Scientist: The target is a surface-adhesin E family protein from Crenobacter sp. SG2303: MKTWYLIALATVAAPALASPSHWQTAGKTNNGNIVQVDSANMSSDGDVIHARLRVEYKPPVTVGKIGLVSSMHIDAAFRCRTMETSARQLVMYHDERKNDVALREDLPPDGFGQEPDGSIGDIALHYLCRGYATP

The starting binder is a nanobody, numbered sequentially along its chain: QVQLVESGGRLVQTGGSLRLSCAASGDINSDYLIGWFRQAPGKEREFVAAIPWSGGRTYYADSVAGRFTISRDNAKNTVALQMNSLKPEDTAIYYCAAMFKYFVRARTEYWGQGTQVTVSS

Predicted complex (target, then binder):
Amino acid sequence: MKTWYLIALATVAAPALASPSHWQTAGKTNNGNIVQVDSANMSSDGDVIHARLRVEYKPPVTVGKIGLVSSMHIDAAFRCRTMETSARQLVMYHDERKNDVALREDLPPDGFGQEPDGSIGDIALHYLCRGYATP
Amino acid sequence: QVQLVESGGRLVQTGGSLRLSCAASGDINSDYLIGWFRQAPGKEREFVAAIPWSGGRTYYADSVAGRFTISRDNAKNTVALQMNSLKPEDTAIYYCAAMFKYFVRARTEYWGQGTQVTVSS
Repeated sequence: MKTWYLIALATVAAPALASPSHWQTAGKTNNGNIVQVDSANMSSDGDVIHARLRVEYKPPVTVGKIGLVSSMHIDAAFRCRTMETSARQLVMYHDERKNDVALREDLPPDGFGQEPDGSIGDIALHYLCRGYATP
Repeated sequence: QVQLVESGGRLVQTGGSLRLSCAASGDINSDYLIGWFRQAPGKEREFVAAIPWSGGRTYYADSVAGRFTISRDNAKNTVALQMNSLKPEDTAIYYCAAMFKYFVRARTEYWGQGTQVTVSS
């Protein structure tokens, strides 16, 4: 990988830092967890939407050895033609307001998969693929 | 924390049936799947079946689909695995597992101690 490649493609560092999040509520799970989509940082490529989700756990949930998680961000692709998802990265927070990260995990691209009804991904797909949500 | 205790493993004949039970206690909610993995001697632990803690769609490995049924008893905080038409290749230690769901994926966060199932010819 060449240095100029990183500068030209990966690190137009200003755009990511200059685009603050605009969380839009996409729905709630049955136990009251809030699913949100960042409408300020969306893109599309054909029938695929790239977006970041936020999940707010109400109440916070214990995740094994990771501990107490209050919220999570998921960077993902959403294929509207097939109603499938593909996750790229997740970040779990102990406390998002303090940027207290519990886990950050890059997810290998293992293709698109279907989401069960009422799941976080299902709620996000219905929001992103059905409405006139603006990017 | 979550504690998982399996019971019901024993020796059965080929073609027989067996019911495993997993008692779950602690802080578990609808963000978890509860299910079963198994490990035969000399093999890697493999997924068998899962059910959401809140109930709903069940999941099965292809090797057990149609023969095994997973269910949840809310009154007893237990998850059961009904195993029918057992074959010698079903011989394994069966582990109850609690898997935290995050998006299309789940991460196993808790394991039981295991219960031995042996299927004789």

Colleague: All structures and binding effects here are predictions, not measurements.

Scientist: What happens when the first trial swaps phenylalanine 100 to tryptophan and tyrosine 110 to histidine, in the binder's CDR3 loop?

Colleague: Computed binding goes down sharply. Phe100 lies against the target's Tyr57, Val61, Val63 and Met92, and Tyr110 against its Gly64. Tryptophan may be too bulky for that hydrophobic patch, but the variant cannot be placed reliably, and either swap could be responsible. The starting design remains the template, the running best that each trial builds on.

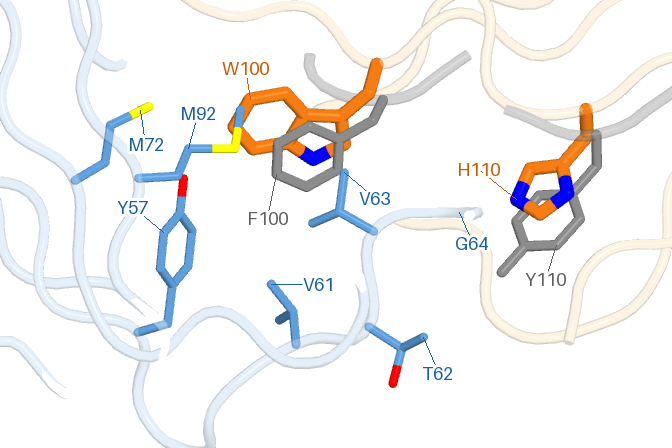
Phenylalanine 100 to tryptophan and tyrosine 110 to histidine, with old side chains gray, new ones orange, and target residues including Tyr57, Val63 and Gly64 blue. The close-ups each come from a single predicted structure, whose polar contacts are dashed; the description keeps to bonds found in a majority of the models.

Scientist: And phenylalanine 103 to methionine with arginine 107 to valine, also in CDR3?

Colleague: That scores below the template. Phe103 occupies a largely hydrophobic pocket formed by the target's strand residues Leu53, Ile74, Ala76, Phe78, Thr85 and Ala87 and helical Ile120 and Gly121. Arg107 only grazes the target. Flexible methionine may fill the pocket less well, though the variant's position is too uncertain to tell.

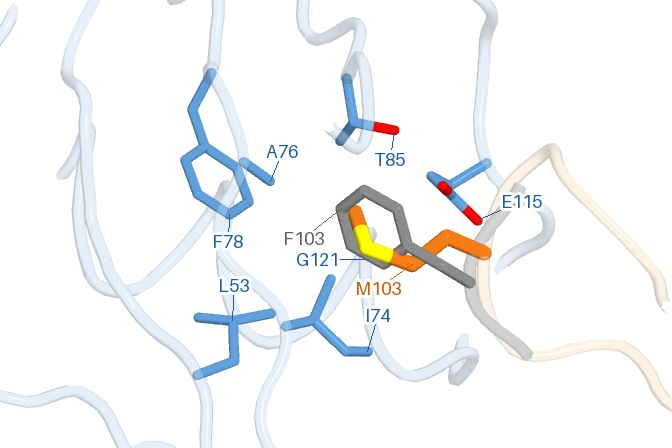
Phenylalanine 103 to methionine, among target Leu53, Ile74, Ala76 and Phe78.

Scientist: What about lysine 101 to tyrosine with phenylalanine 103 to leucine?

Colleague: This design is predicted to bind more tightly, and both swaps enter the template. Lys101 has no stable partner, whereas Tyr101 hydrogen-bonds to target Glu115 and rests on Pro116. The binder's Leu103 keeps most of the pocket contacts, losing Ala76 and Phe78, and its Val104 gains target Gly113. Plausibly tyrosine adds a foothold while leucine suffices for the pocket, but their effects aren't separated.

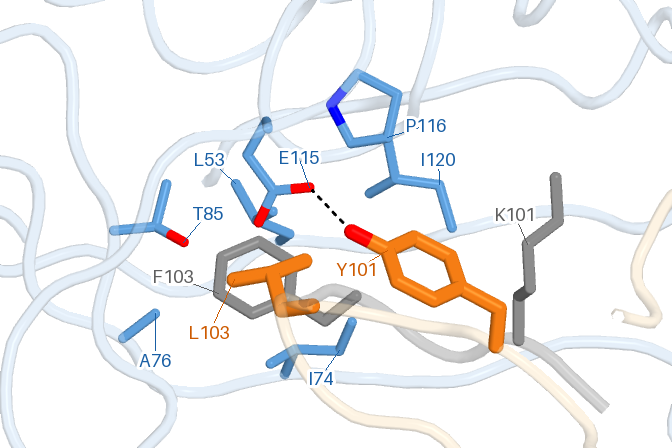
Lysine 101 to tyrosine and phenylalanine 103 to leucine, with target Ile74, Glu115, Pro116 and Ile120.

Scientist: How does aspartate 27 to tyrosine in CDR1 fare alongside arginine 107 to asparagine?

Colleague: It scores far below the template. Asp27 only brushes target Thr62, but Arg107 now forms a salt bridge with target Glu105, which short, neutral asparagine cannot reproduce. That is a possible cause, although there is no dependable model of this complex.

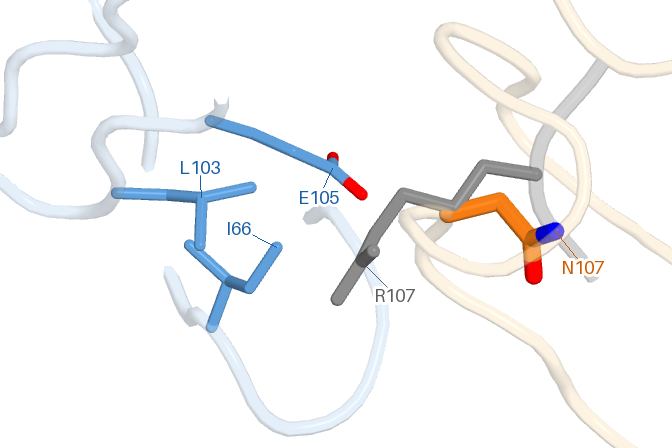
Arginine 107 to asparagine, overlaid on the earlier design's pose, near target Ile66, Leu103 and Glu105.

Scientist: Suppose the binder takes leucine 103 to arginine and tyrosine 110 to isoleucine?

Colleague: It is predicted to bind much more weakly, and its placement is unresolved. Burying a charge in the hydrophobic pocket is probably costly. Isoleucine also removes the tyrosine that lies against target Gly64 and hydrogen-bonds to its backbone, so both swaps may hurt.

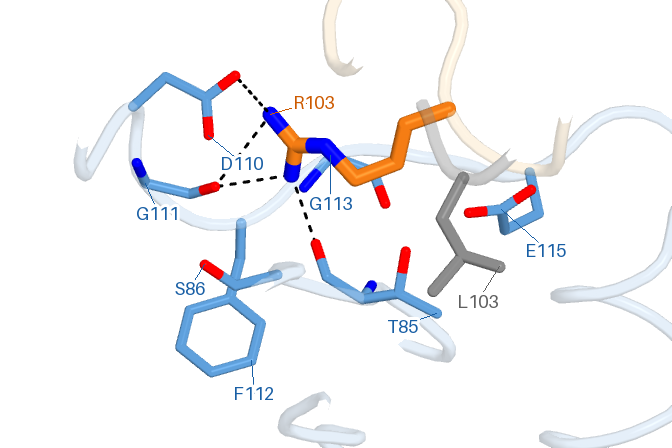
Leucine 103 to arginine, with target Thr85, Asp110, Phe112 and Glu115.

Scientist: What does valine 104 to asparagine do by itself in CDR3?

Colleague: Computed binding goes up, so Asn104 is carried forward. Like valine, it touches target Gly113 and uses its own backbone to hydrogen-bond to Glu115. Packing against target Thr85 disappears, while the binder's Arg107 gains contact with the target's Leu103. A polar side chain may suit this loop surface, but the contacts don't clearly explain the gain.

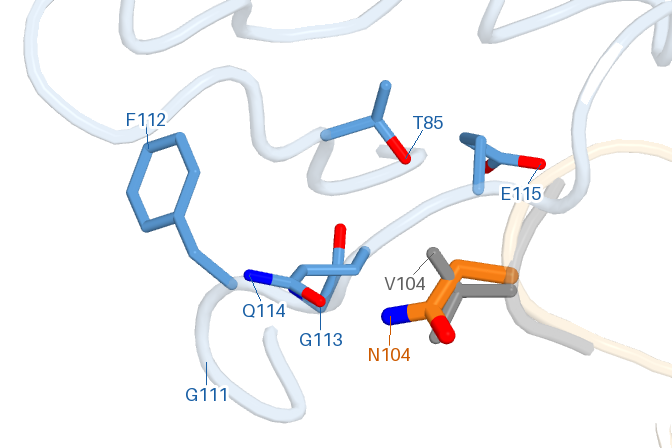
Valine 104 to asparagine, beside target Thr85, Gly113 and Glu115.

Scientist: And tyrosine 102 to lysine with tyrosine 110 to leucine?

Colleague: The pair scores far below the template. Tyr102 sits on target Met72 and Leu90, greasy side chains unlikely to welcome lysine's charge, and leucine lacks the hydroxyl of Tyr110. With no trustworthy pose for the variant, these explanations remain inferences.

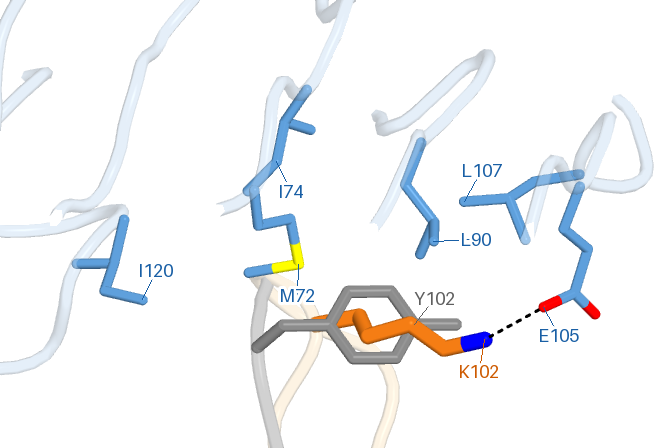
Tyrosine 102 to lysine, near target Met72, Ile74 and Leu90.

Scientist: How about glutamate 109 to leucine alone, further along CDR3?

Colleague: Computed binding is essentially unchanged, and the template stays. Both side chains lie against target Val63 and Gly64, suggesting that the charge is dispensable. Elsewhere, gains and losses may cancel: for example, binder Tyr59 reaches target Pro116, while binder Ser30 loses its hydrogen bond to target Asn31.

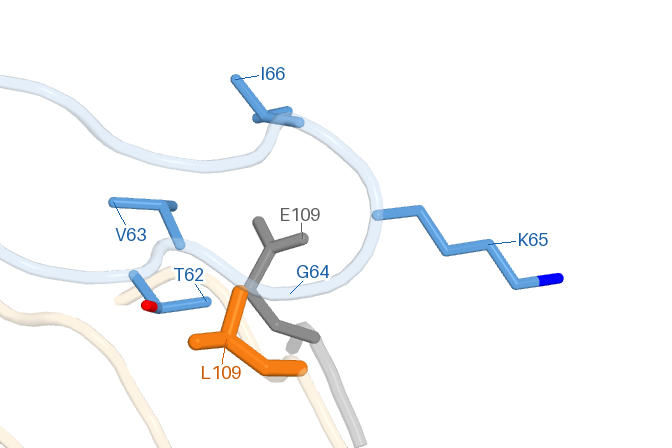
Glutamate 109 to leucine, beside target Val63, Gly64 and Lys65.

Scientist: What comes of tyrosine 32 to arginine in CDR1, with tyrosine 110 to leucine?

Colleague: The variant is predicted to bind more weakly. Tyr32 hydrogen-bonds to the target backbone at Thr62 and Gly64, but arginine keeps only the Thr62 bond. Leu110 makes no lasting contact. Although binder Glu109 gains a hydrogen bond to Gly64, the tyrosines seem to hold this target loop better.

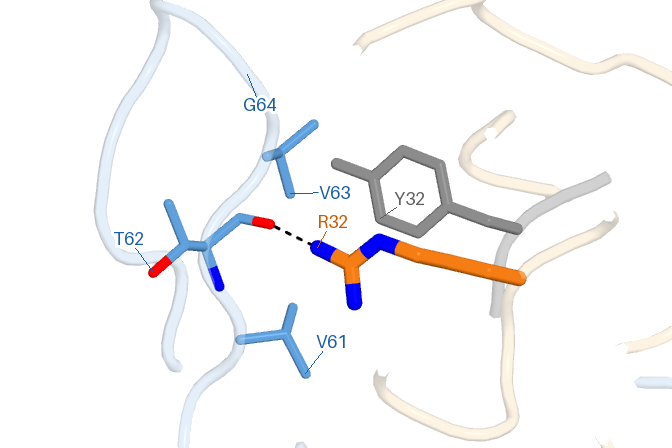
Tyrosine 32 to arginine, alongside target Val61, Thr62, Val63 and Gly64.

Scientist: Take aspartate 31 to glutamine, tyrosine 32 to glutamine, phenylalanine 100 to tryptophan and tyrosine 110 to arginine together. What happens?

Colleague: Computed binding goes down steeply. The binder shifts, and Gln31 meets target Ile120 in place of Asp31's partners, Asn31, Asn33 and Tyr57. Gln32 and Arg110 lose hold of the target loop, while Trp100 keeps much of the hydrophobic patch but misses Met92. No single swap can take the blame.

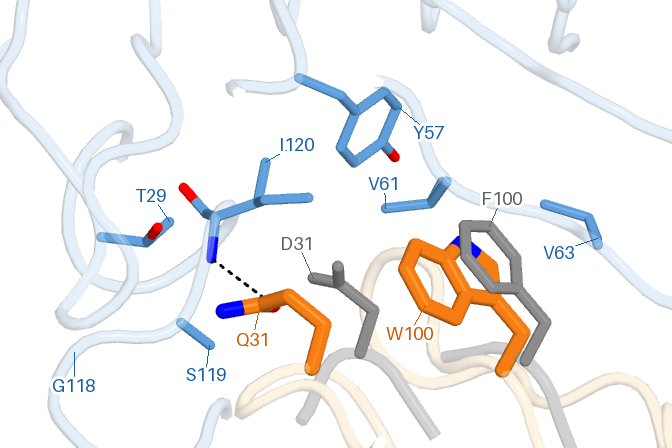
Phenylalanine 100 to tryptophan and aspartate 31 to glutamine, with target Tyr57, Val61, Val63 and Ile120.

Scientist: What about tyrosine 102 to asparagine on its own?

Colleague: It scores far below the template. The ring's packing against target Met72 and Leu90 gives way to glancing contacts. Binder Asp31 also loses its hydrogen bonds to target Asn31 and Asn33, and Phe100 loses target Tyr57. This lone swap suggests that Tyr102 both covers a hydrophobic surface and helps seat the rest of the interface.

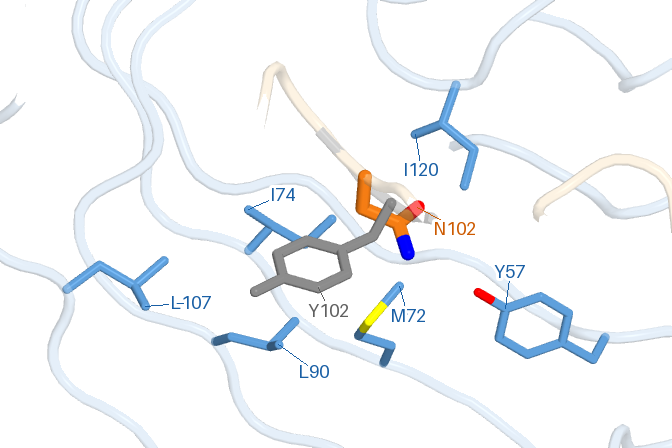
Tyrosine 102 to asparagine, among target Tyr57, Met72, Ile74 and Leu90.

Scientist: And serine 54 to glycine, in CDR2?

Colleague: The two designs score about level, so serine stays. Neither residue engages the target consistently. Binder Arg105 gains a hydrogen bond to the backbone of target Ala87, without evident benefit.

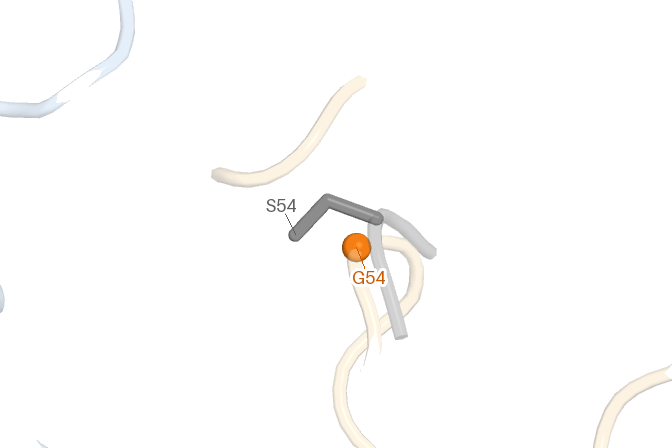
Serine 54 to glycine, with no target residue close enough to be drawn.

Scientist: What if proline 52 to alanine, serine 54 to glycine and glycine 55 to aspartate in CDR2 come with glutamate 109 to leucine?

Colleague: That combination scores above the template and replaces it. Asp55 hydrogen-bonds to target Asn30, where glycine has no regular partner. Ala52, like proline, stays off the target, Gly54 skims target Asn31, and Leu109 keeps Val63 and Gly64. The swaps at 54 and 109 are each neutral alone, so the new bond or a loop relaxed by losing proline may explain the gain, but neither is isolated.

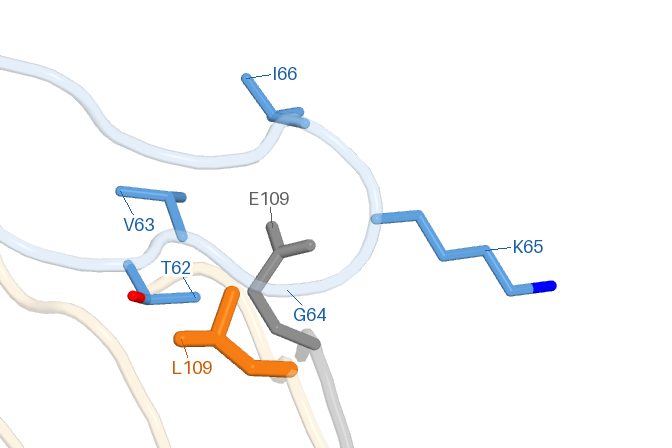
Glutamate 109 to leucine, with target Thr62, Val63, Gly64 and Ile66.

Scientist: How does the binder respond to tyrosine 32 to asparagine, glycine 54 to leucine, phenylalanine 100 to valine and arginine 107 to valine?

Colleague: It is predicted to bind far more weakly, with no reliable bound arrangement. In the template, Tyr32 bonds to target Thr62, Phe100 spans a patch that now includes target Met72, and Arg107 meets target Ile66 and Glu105. Smaller side chains probably forfeit much of this, and Leu54 might crowd target Asn31.

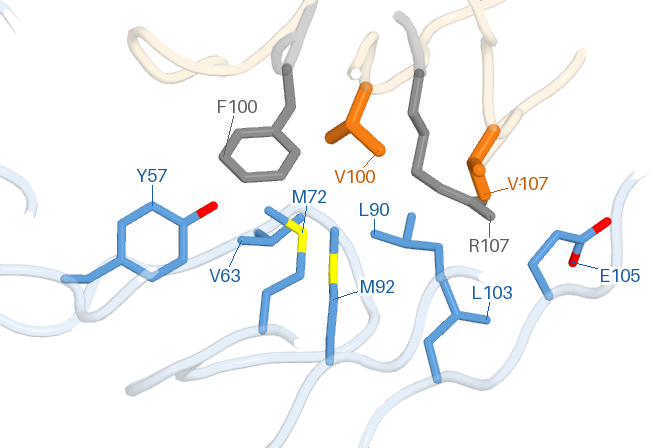
Phenylalanine 100 to valine and arginine 107 to valine, with target Tyr57, Met72, Met92 and Glu105.

Scientist: And asparagine 29 to serine with isoleucine 34 to methionine, in CDR1?

Colleague: Computed binding goes up, and both swaps are kept. Ser29 touches target Val61 more lightly than asparagine does, and neither residue at 34 makes sustained target contact. Meanwhile, binder Tyr32 gains packing against target Val61 and Thr62. The benefit may therefore be indirect, through how CDR1 settles.

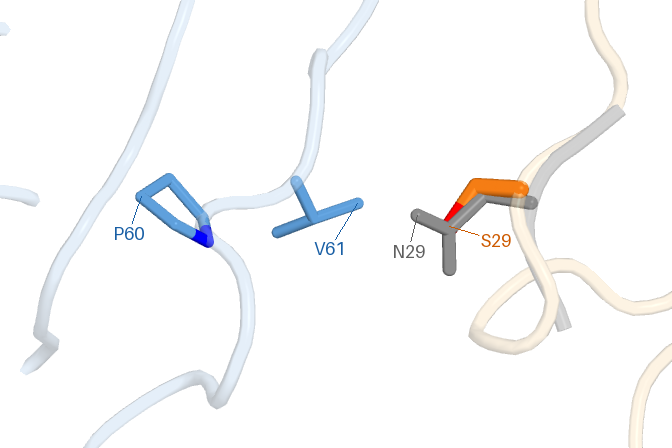
Asparagine 29 to serine, near target Pro60 and Val61.

Scientist: Which design is best overall?

Colleague: That last one, which scores far above the start and has a confidently predicted interface. It carries Ser29, Met34, Ala52, Gly54, Asp55, Tyr101, Leu103, Asn104 and Leu109: QVQLVESGGRLVQTGGSLRLSCAASGDISSDYLMGWFRQAPGKEREFVAAIAWGDGRTYYADSVAGRFTISRDNAKNTVALQMNSLKPEDTAIYYCAAMFYYLNRARTLYWGQGTQVTVSS

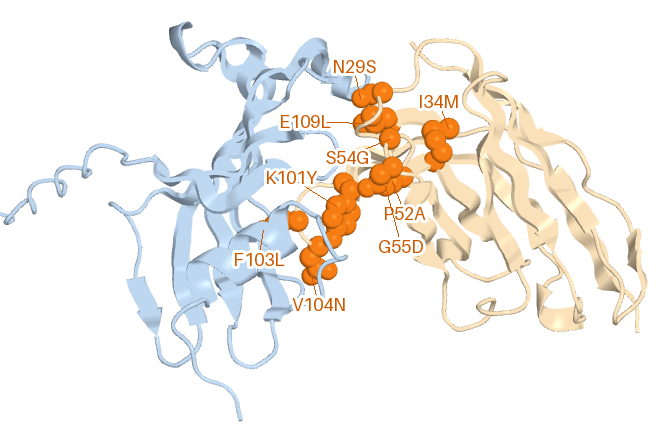
The whole final complex, with the target pale blue, the binder pale orange, and side chains that differ from the start as orange spheres.

Scientist: So what does this target want from a binder?

Colleague: The predictions favor a hydrophobic CDR3 core: Phe100 on the patch around target Tyr57, Tyr102 over target Met72 and Leu90, and leucine or phenylalanine at 103 in the pocket by target Ile74 and Ile120. The evidence is most direct for Tyr102.

Around that core they favor polar partners. Binder Tyr101 and the backbone of Asn104 bond to target Glu115, while Arg105, never swapped, and Arg107 pair with target Asp110 and Glu105. Binder Asp31 and Asp55 meet the target's asparagines at 30, 31 and 33, and Tyr32 and Tyr110 hold its loop from Val61 to Gly64. Binder position 109 accepts glutamate or leucine, and 54 serine or glycine.

They disfavor a small polar residue at 102. Less certainly, because those swaps come in groups, they also argue against positive charge at 102 or 103, resizing Phe100, and giving up Tyr32, Arg107 or Tyr110.